The surface that this binder covers on its target, a RidA family protein from Dikarya, is a mostly helical patch rich in charged side chains, together with the adjoining loops. The binder is an antibody Fv.

Target sequence: MPEYTLTHDAPAPLPGIAVKAGGFLYTSGSVGMRPDGTMVSGTVQDRTRQVLANLRAVVEASGYTLGHTVKATCYLSDLERDFEAFNDVWKEVMPNPKPARTCIGVARLPAGGTDVEIELVLYKD

Starting design: VH: QVQLVQSGAEVKKPGASVKVSCKASGYTFTYRRIHWVRQAPGQGLEWMGYISPRDGPPKYNEKFRGKATMTSDTSASTAYMELSSLRSDDTAVYYCARAGDWFTDLAYWGQGTTVTVSS VL: DIVMTQSPSTLSASVGDRVTITCKASQDISVDLAWYQQKPGKAPKLLISDASTLQSGVPSRFSGSGSGTEFTLTISSLQPDDFATYFCQQDESTPPTFGQGTKLEIK

Here is the predicted structure of the unmutated complex.
Amino acid sequence: MPEYTLTHDAPAPLPGIAVKAGGFLYTSGSVGMRPDGTMVSGTVQDRTRQVLANLRAVVEASGYTLGHTVKATCYLSDLERDFEAFNDVWKEVMPNPKPARTCIGVARLPAGGTDVEIELVLYKD
Amino acid sequence: QVQLVQSGAEVKKPGASVKVSCKASGYTFTYRRIHWVRQAPGQGLEWMGYISPRDGPPKYNEKFRGKATMTSDTSASTAYMELSSLRSDDTAVYYCARAGDWFTDLAYWGQGTTVTVSS
Amino acid sequence: DIVMTQSPSTLSASVGDRVTITCKASQDISVDLAWYQQKPGKAPKLLISDASTLQSGVPSRFSGSGSGTEFTLTISSLQPDDFATYFCQQDESTPPTFGQGTKLEIK
Repeated sequence: MPEYTLTHDAPAPLPGIAVKAGGFLYTSGSVGMRPDGTMVSGTVQDRTRQVLANLRAVVEASGYTLGHTVKATCYLSDLERDFEAFNDVWKEVMPNPKPARTCIGVARLPAGGTDVEIELVLYKD
Repeated sequence: QVQLVQSGAEVKKPGASVKVSCKASGYTFTYRRIHWVRQAPGQGLEWMGYISPRDGPPKYNEKFRGKATMTSDTSASTAYMELSSLRSDDTAVYYCARAGDWFTDLAYWGQGTTVTVSS
Repeated sequence: DIVMTQSPSTLSASVGDRVTITCKASQDISVDLAWYQQKPGKAPKLLISDASTLQSGVPSRFSGSGSGTEFTLTISSLQPDDFATYFCQQDESTPPTFGQGTKLEIK
């Protein structure tokens, strides 16, 4: 049976929920919005750092760490332009071993058409 | 197709400087970094740094900070690397390179520029 | 800096031989390892990304394996065009660093 976890203290800007099922944790997609609801301005690197900080907070509130990540799906509104910059932050923040990853370009993202969104699947016993 | 064409061989005396160019074609120049890699005679490869034409300041390998200055001219789709205060151990082939479309590894290389420093 | 150590430094082999070149990293680099081929007077050519992913146009006799700190490049049946110097490179940590190279010579 899936276990549904919703925390009021998770600083996720859009549905800050995680769902546990069979040792797996599934996060909602996260964007580069600060806990106060403002979008991080500046570069795609700045927004990516905020996305990963938001995800760290959500997974830790659920008893996991980013190191438990087994799969990431990353969405960029301009993949060709932003892939190298996105990867710099990914390598900086995500612990080894790195998860399996999909990174794709999409036509548009929510939260006013932001440029980066990430969702994670995590596992621990 | 992606091409990187470098300036010709240079012979310099110690203390001089040299500016190597790397002209890019076949893609949007401002979207991709240009890396510089050196190879001393009979030696392996050393990554020197990159310039990101859109995103501002270069990233240097600390070994070459102060020795190399990387710049770009977006109107000419050209990256530059200037080596200052040349010494004989700066004698090497200098390559520019770009990562591939799907991986971060260097898939596209210029033909190399031989810089020889001798008295 | 992550030190990449290749072995052997020189390898003599005959056409048709199966050859293996080893690359060791001084710390865990996951699978962030590339292999390059370089012939005299030419720029390096990328053969393999992410330890095992063969680049477009590279013959299938080339393969790579490994993760963490130990990696191998294998040529299953050596051809005359394969006599060259081979380099591994990590890109897990800045600066990216190369192995010292393995020269593959005709026996």

All structures and effects on binding described here are computed predictions, not laboratory measurements. Binder residues are marked HC (heavy chain) or LC (light chain), and unmarked residues belong to the target. Numbering is sequential along each chain.

At the start, HC Y31, HC R32, HC R33 and HC R54 face the helical stretch from E80 to D88, while LC D91 and LC E92 meet K91, N96 and K98.

## Step 1: HC F103I

Built from the starting design, the HC F103I variant is predicted to bind about equally well. The phenylalanine in CDR-H3 has no consistent target contact, and the isoleucine only grazes F83. The edit is not kept.

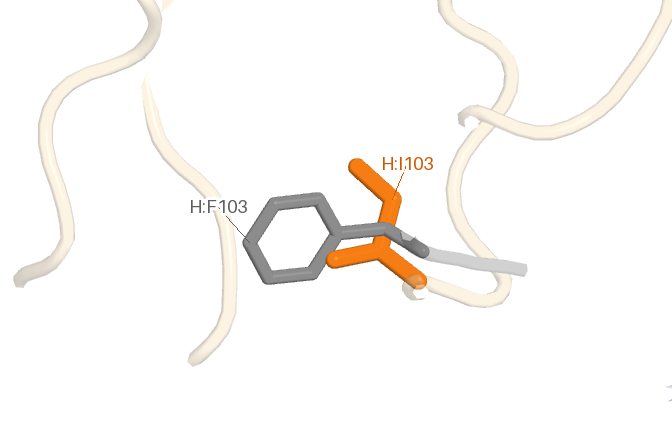
HC F103I is shown with the old side chain gray and the new one orange; target residues, blue in close-ups, are too distant to appear here. These views use one predicted model apiece and draw its polar contacts as dashes; the description keeps to bonds found in a majority of the models.

## Step 2: HC R33Y

With HC R33Y, predicted binding stays roughly unchanged. The CDR-H1 arginine forms a salt bridge with D88, whereas tyrosine rests against D88 and hydrogen-bonds to Q45. HC R32 loses its salt bridge with E84, but new hydrogen bonds, including HC Y50 to D88 and HC D55 to Q45, may compensate. The arginine stays.

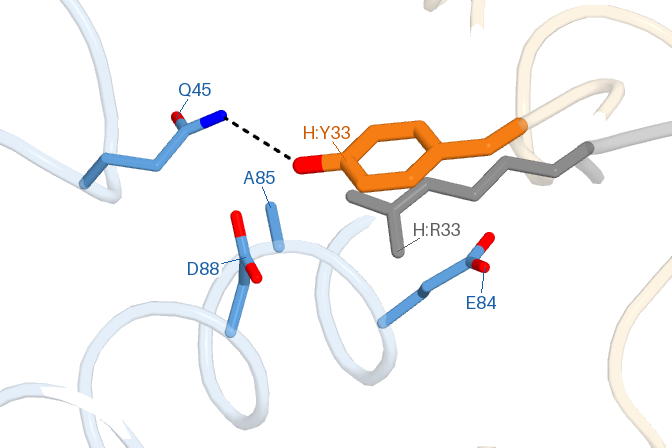
HC R33Y is shown with Q45, E84, A85 and D88.

## Step 3: HC R33N/LC D91Q

The computed effect of HC R33N/LC D91Q is a decrease in binding. The original residues form salt bridges with D88 and K91, respectively, which neutral amides cannot reproduce. The variant cannot be placed reliably on the target, however, and neither edit can be singled out.

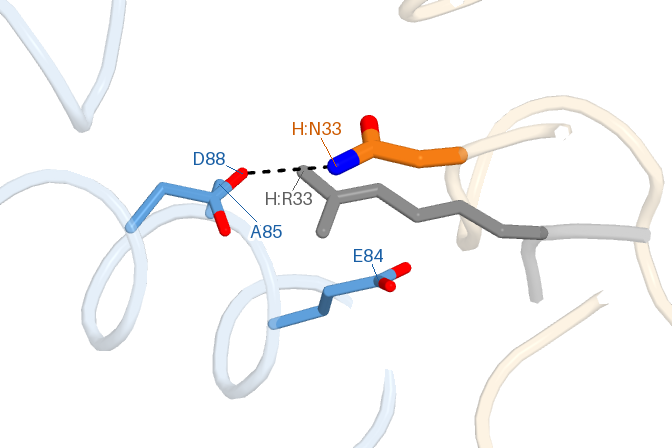
HC R33N is shown with E84, A85 and D88.

## Step 4: LC E92R

Swapping in LC E92R is expected to weaken binding. The CDR-L3 glutamate hydrogen-bonds to N96 and forms a salt bridge with K98, while arginine merely brushes K91. Reversing the charge near two lysines probably costs more than is recovered by new contacts from LC S30 and LC D32.

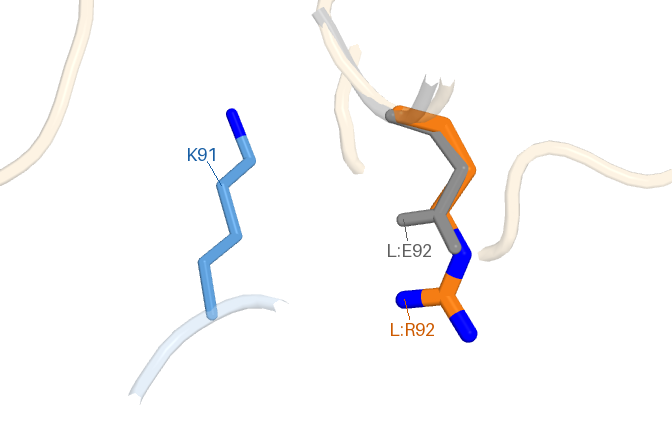
LC E92R is shown with K91, the old binder laid onto the new pose.

## Step 5: HC R54E

Following HC R54E, the modelled complex shows impaired binding. Although close to the like-charged R81, the CDR-H2 arginine hydrogen-bonds to that residue's backbone and pairs with D82. Glutamate may be repelled by D82, but its position is too uncertain to tell. The starting design remains the best design so far.

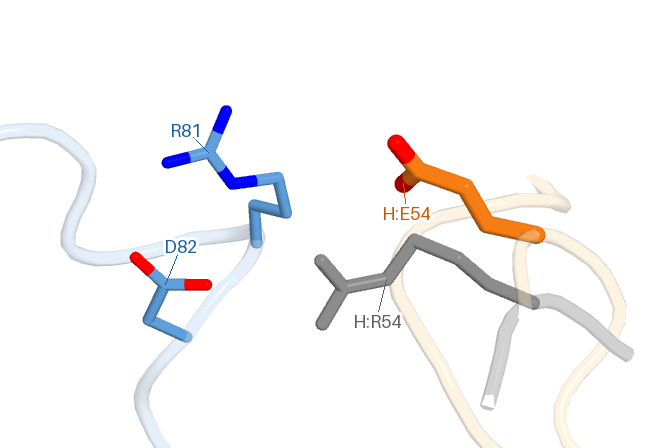
HC R54E is shown with R81 and D82.

## Step 6: HC Y31K

The HC Y31K variant is predicted to be the stronger binder. Like the tyrosine, this CDR-H1 lysine lies against E80 and R81, but its charged tip adds a salt bridge with D78, a plausible source of the gain. HC H35 and HC A99 also engage E84, and HC T104 meets F83, although HC R33 and HC R54 each lose a hydrogen bond and the salt bridge with D82 disappears. The edit is carried forward.

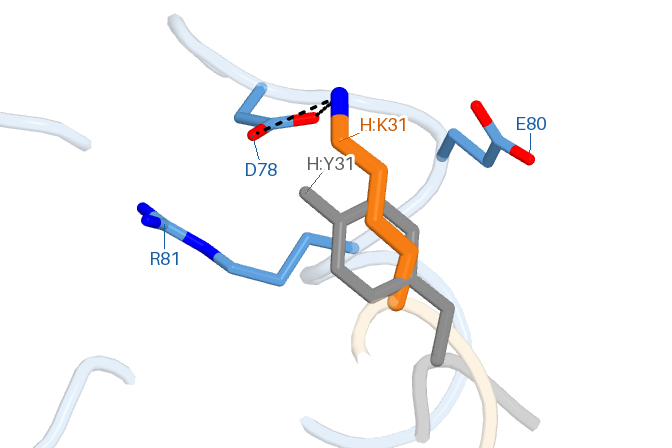
HC Y31K is shown with D78, E80 and R81.

## Step 7: HC W102G/HC F103I

With HC W102G/HC F103I, predicted binding improves. Of the two CDR-H3 aromatics, only the tryptophan skims F83; both smaller replacements do so, and LC D28 settles against N96. These modest changes do not clearly explain the gain. HC F103I alone was neutral in an earlier background, but HC W102G is never isolated, so the credit belongs to the pair. Both edits are kept.

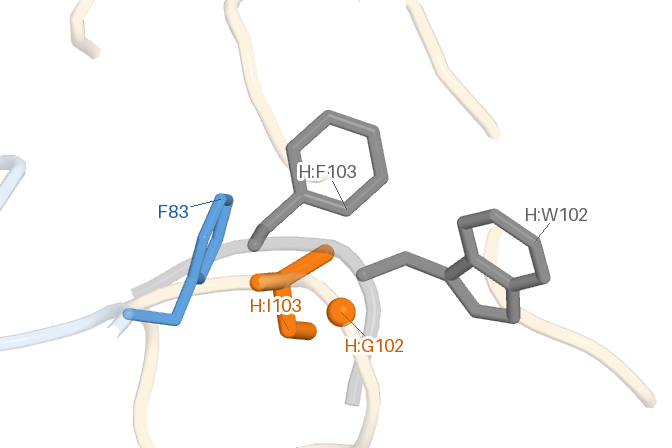
HC W102G/HC F103I is shown with F83.

## Step 8: LC S30D

For LC S30D, the computed change is an increase in binding. The CDR-L1 serine makes only glancing contact with N96 and K98. Aspartate lies against K98 and hydrogen-bonds to its backbone, while the backbone of LC D28 gains a hydrogen bond to N96. A short, negatively charged acceptor seems to suit this lysine-bearing loop. The edit joins the best design so far.

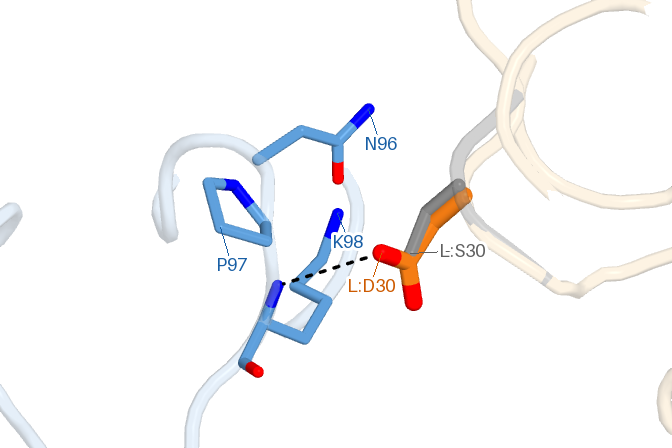
LC S30D is shown with N96, P97 and K98.

## Step 9: LC E92L

Introducing LC E92L is expected to leave a weaker binder. The hydrogen bond to N96 and salt bridge with K98 give way to faint contacts with these residues and K91. Since leucine and arginine both fare worse, loss of the carboxylate is the likely common cause.

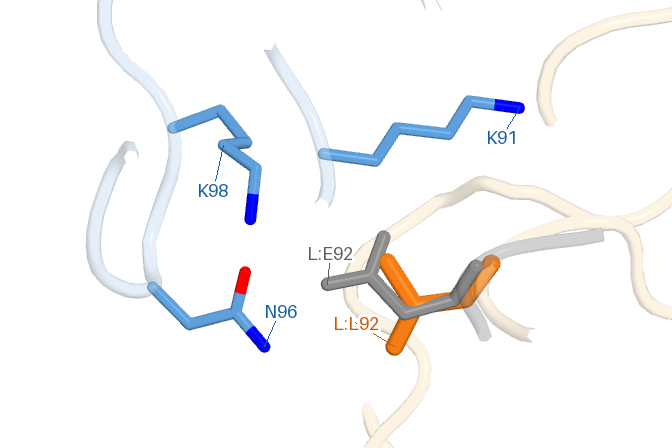
LC E92L is shown with K91, N96 and K98.

## Step 10: LC T94S

After LC T94S, the modelled complex shows essentially unchanged binding. Neither residue at this CDR-L3 position consistently reaches the target. The backbone hydrogen bond from LC D28 to N96 is lost without evident cost. The edit is not adopted.

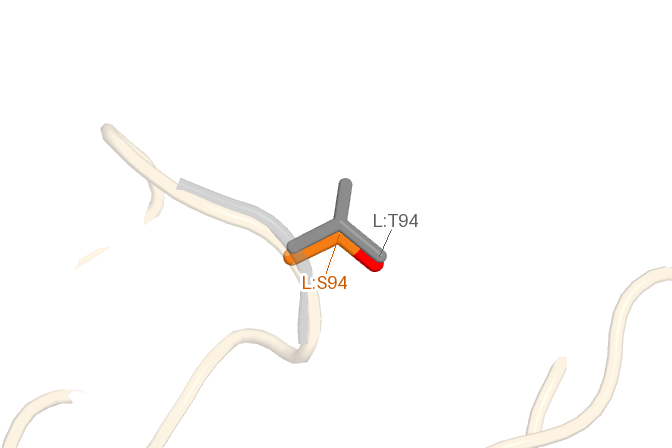
LC T94S is shown with no target residue near enough to draw.

## Step 11: LC I29Y

Built from the best design so far, the LC I29Y variant is predicted to bind more weakly. Tyrosine makes fuller contact with N96 than isoleucine does, but LC D28 loses its hold on N96 and LC D30 no longer rests against K98. The bulky ring may displace these CDR-L1 neighbours.

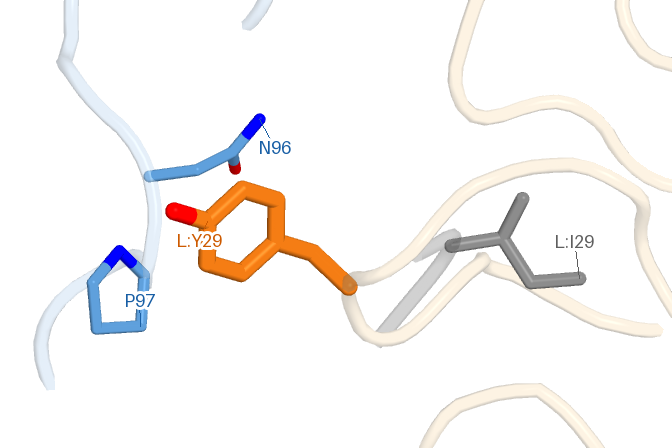
LC I29Y is shown with N96 and P97, the old binder laid onto the new pose.

## Step 12: LC D28Y

With LC D28Y, predicted binding deteriorates. Tyrosine still lies against N96, but the backbone hydrogen bond is gone, as are the contacts of LC D30 with K98. Again, a large aromatic appears to disturb the fit of CDR-L1.

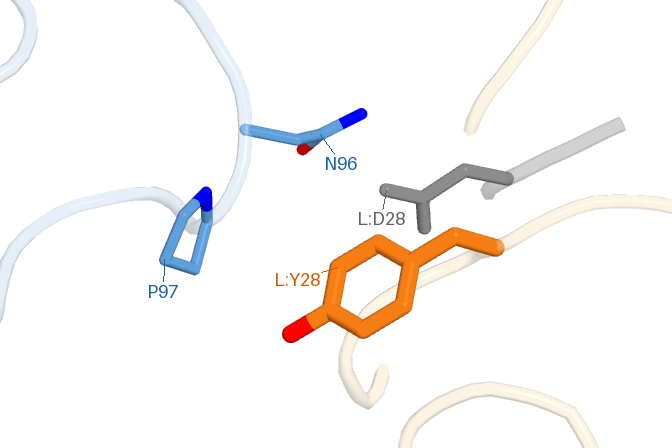
LC D28Y is shown with N96 and P97.

## Step 13: HC R33F

The computed effect of HC R33F is a large decrease in binding. Phenylalanine keeps contact with E84 and A85 but forfeits the salt bridge with D88. HC R32 and HC Y50 gain polar contacts, while HC T104 parts from E84 and LC D28 from N96. Tyrosine lost the same salt bridge without penalty in step 2, perhaps because its hydroxyl could bond to Q45, though the surrounding design also differed.

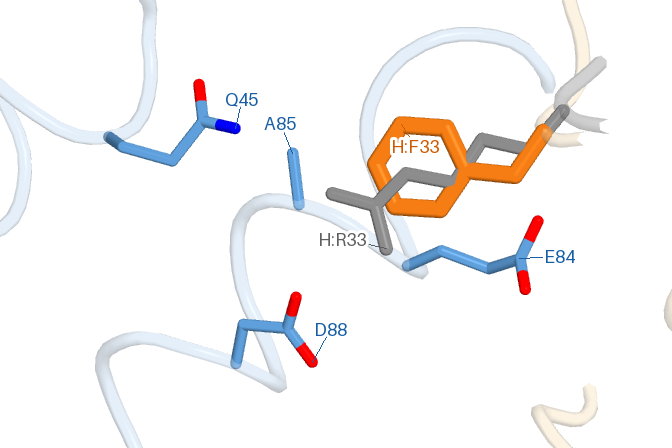
HC R33F is shown with Q45, E84, A85 and D88.

## Step 14: HC P53I/LC E92L

Swapping in HC P53I/LC E92L is expected to weaken binding. Neither proline nor isoleucine at the CDR-H2 position holds a target contact. LC L92 leans on K91 but lacks the glutamate's bonds to N96 and K98. Given step 9, that loss could suffice to explain the result.

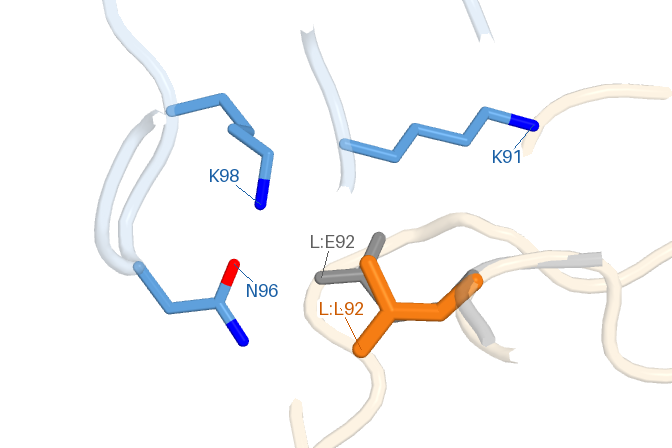
LC E92L is shown with K91, N96 and K98.

## Step 15: LC D30T

Following LC D30T, the modelled complex shows severely impaired binding. Threonine sits against N96 instead of bonding to the backbone of K98, and LC D28 loses its contacts with N96. Both serine and threonine trail aspartate here, suggesting that a hydroxyl cannot replace the carboxylate.

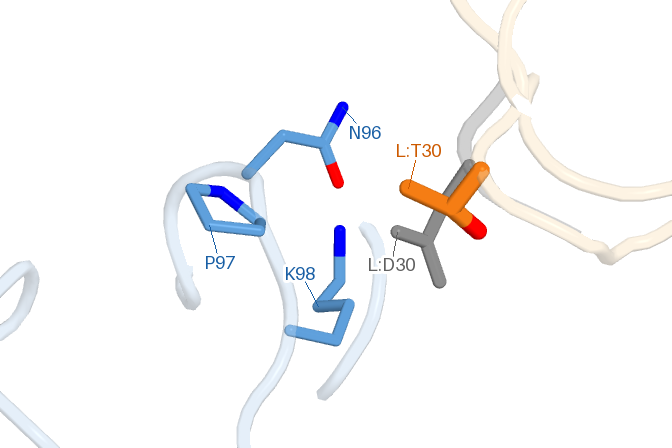
LC D30T is shown with N96, P97 and K98.

## Step 16: LC S93A

The LC S93A variant is predicted to be neither appreciably stronger nor weaker. This CDR-L3 position has no lasting target contact before or after, so its hydroxyl appears dispensable. The serine is retained.

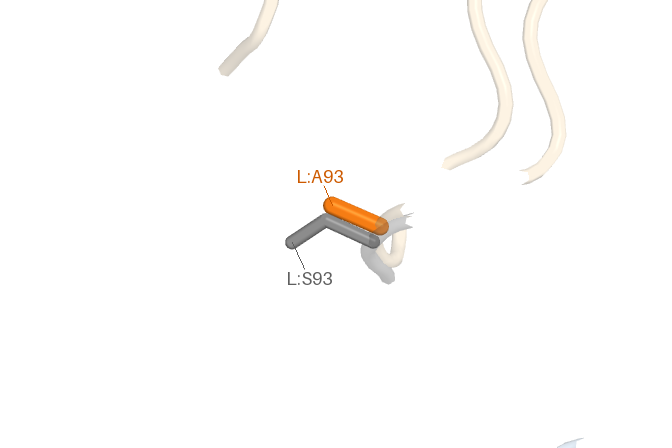
LC S93A is shown with no target residue near enough to draw.

## Step 17: HC P57A/LC E92L

With HC P57A/LC E92L, predicted binding deteriorates sharply. HC P57, in CDR-H2, has no regular target contact, whereas LC E92 engages N96 and K98. The drop exceeds that for LC E92L alone, so the proline may help shape its loop, but the variant's placement is too uncertain to reveal new contacts.

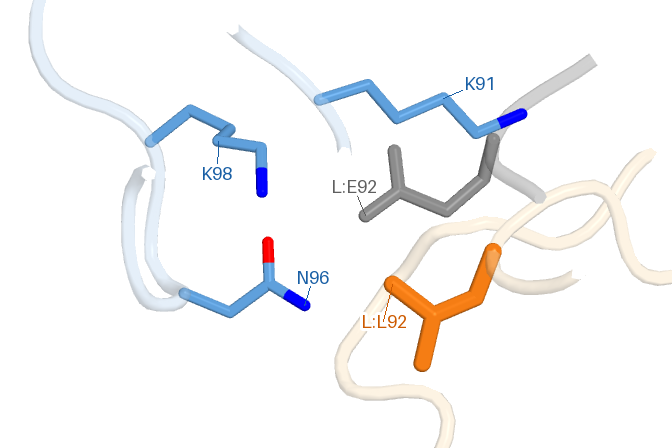
LC E92L is shown with K91, N96 and K98.

## The final design and the target's preferences

The best design overall is that of step 8, carrying HC Y31K/HC W102G/HC F103I/LC S30D. It is predicted to bind far better than the start, with moderate confidence in its modelled interface.

Final design: VH: QVQLVQSGAEVKKPGASVKVSCKASGYTFTKRRIHWVRQAPGQGLEWMGYISPRDGPPKYNEKFRGKATMTSDTSASTAYMELSSLRSDDTAVYYCARAGDGITDLAYWGQGTTVTVSS VL: DIVMTQSPSTLSASVGDRVTITCKASQDIDVDLAWYQQKPGKAPKLLISDASTLQSGVPSRFSGSGSGTEFTLTISSLQPDDFATYFCQQDESTPPTFGQGTKLEIK

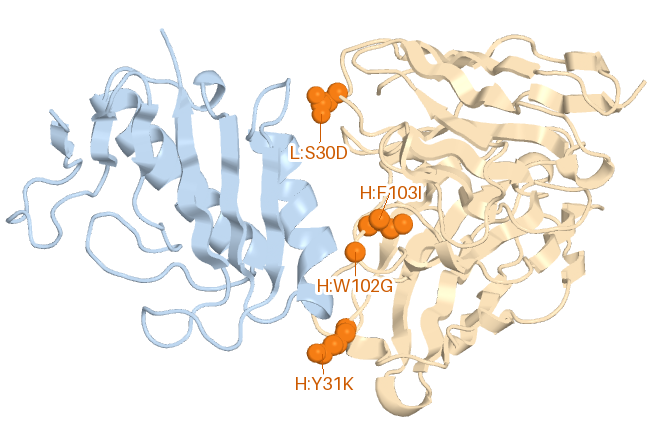
The final complex is shown with the target pale blue, the binder pale orange and the side chains that differ from the start as orange spheres.

The predictions favor a binder whose charges complement two regions of the target. On the acidic side, they favor long, positive side chains: HC K31 for D78 and HC R33 for D88. HC H35, HC A99 and HC T104 add contacts around E84, and arginine is preferred to glutamate at HC 54. In CDR-H3, the smaller pair HC G102 and HC I103 is preferred to the two aromatics.

On the lysine-bearing side, the predictions favor carboxylates: LC D32 and LC D91 at K91, and LC D28, LC D30 and LC E92 along N96 and K98. Small substitutions are tolerated at LC 93 and LC 94. The changes they disfavor include removing the acid at LC 30 or LC 92, placing phenylalanine at HC 33, and crowding LC 28 or LC 29 with tyrosine.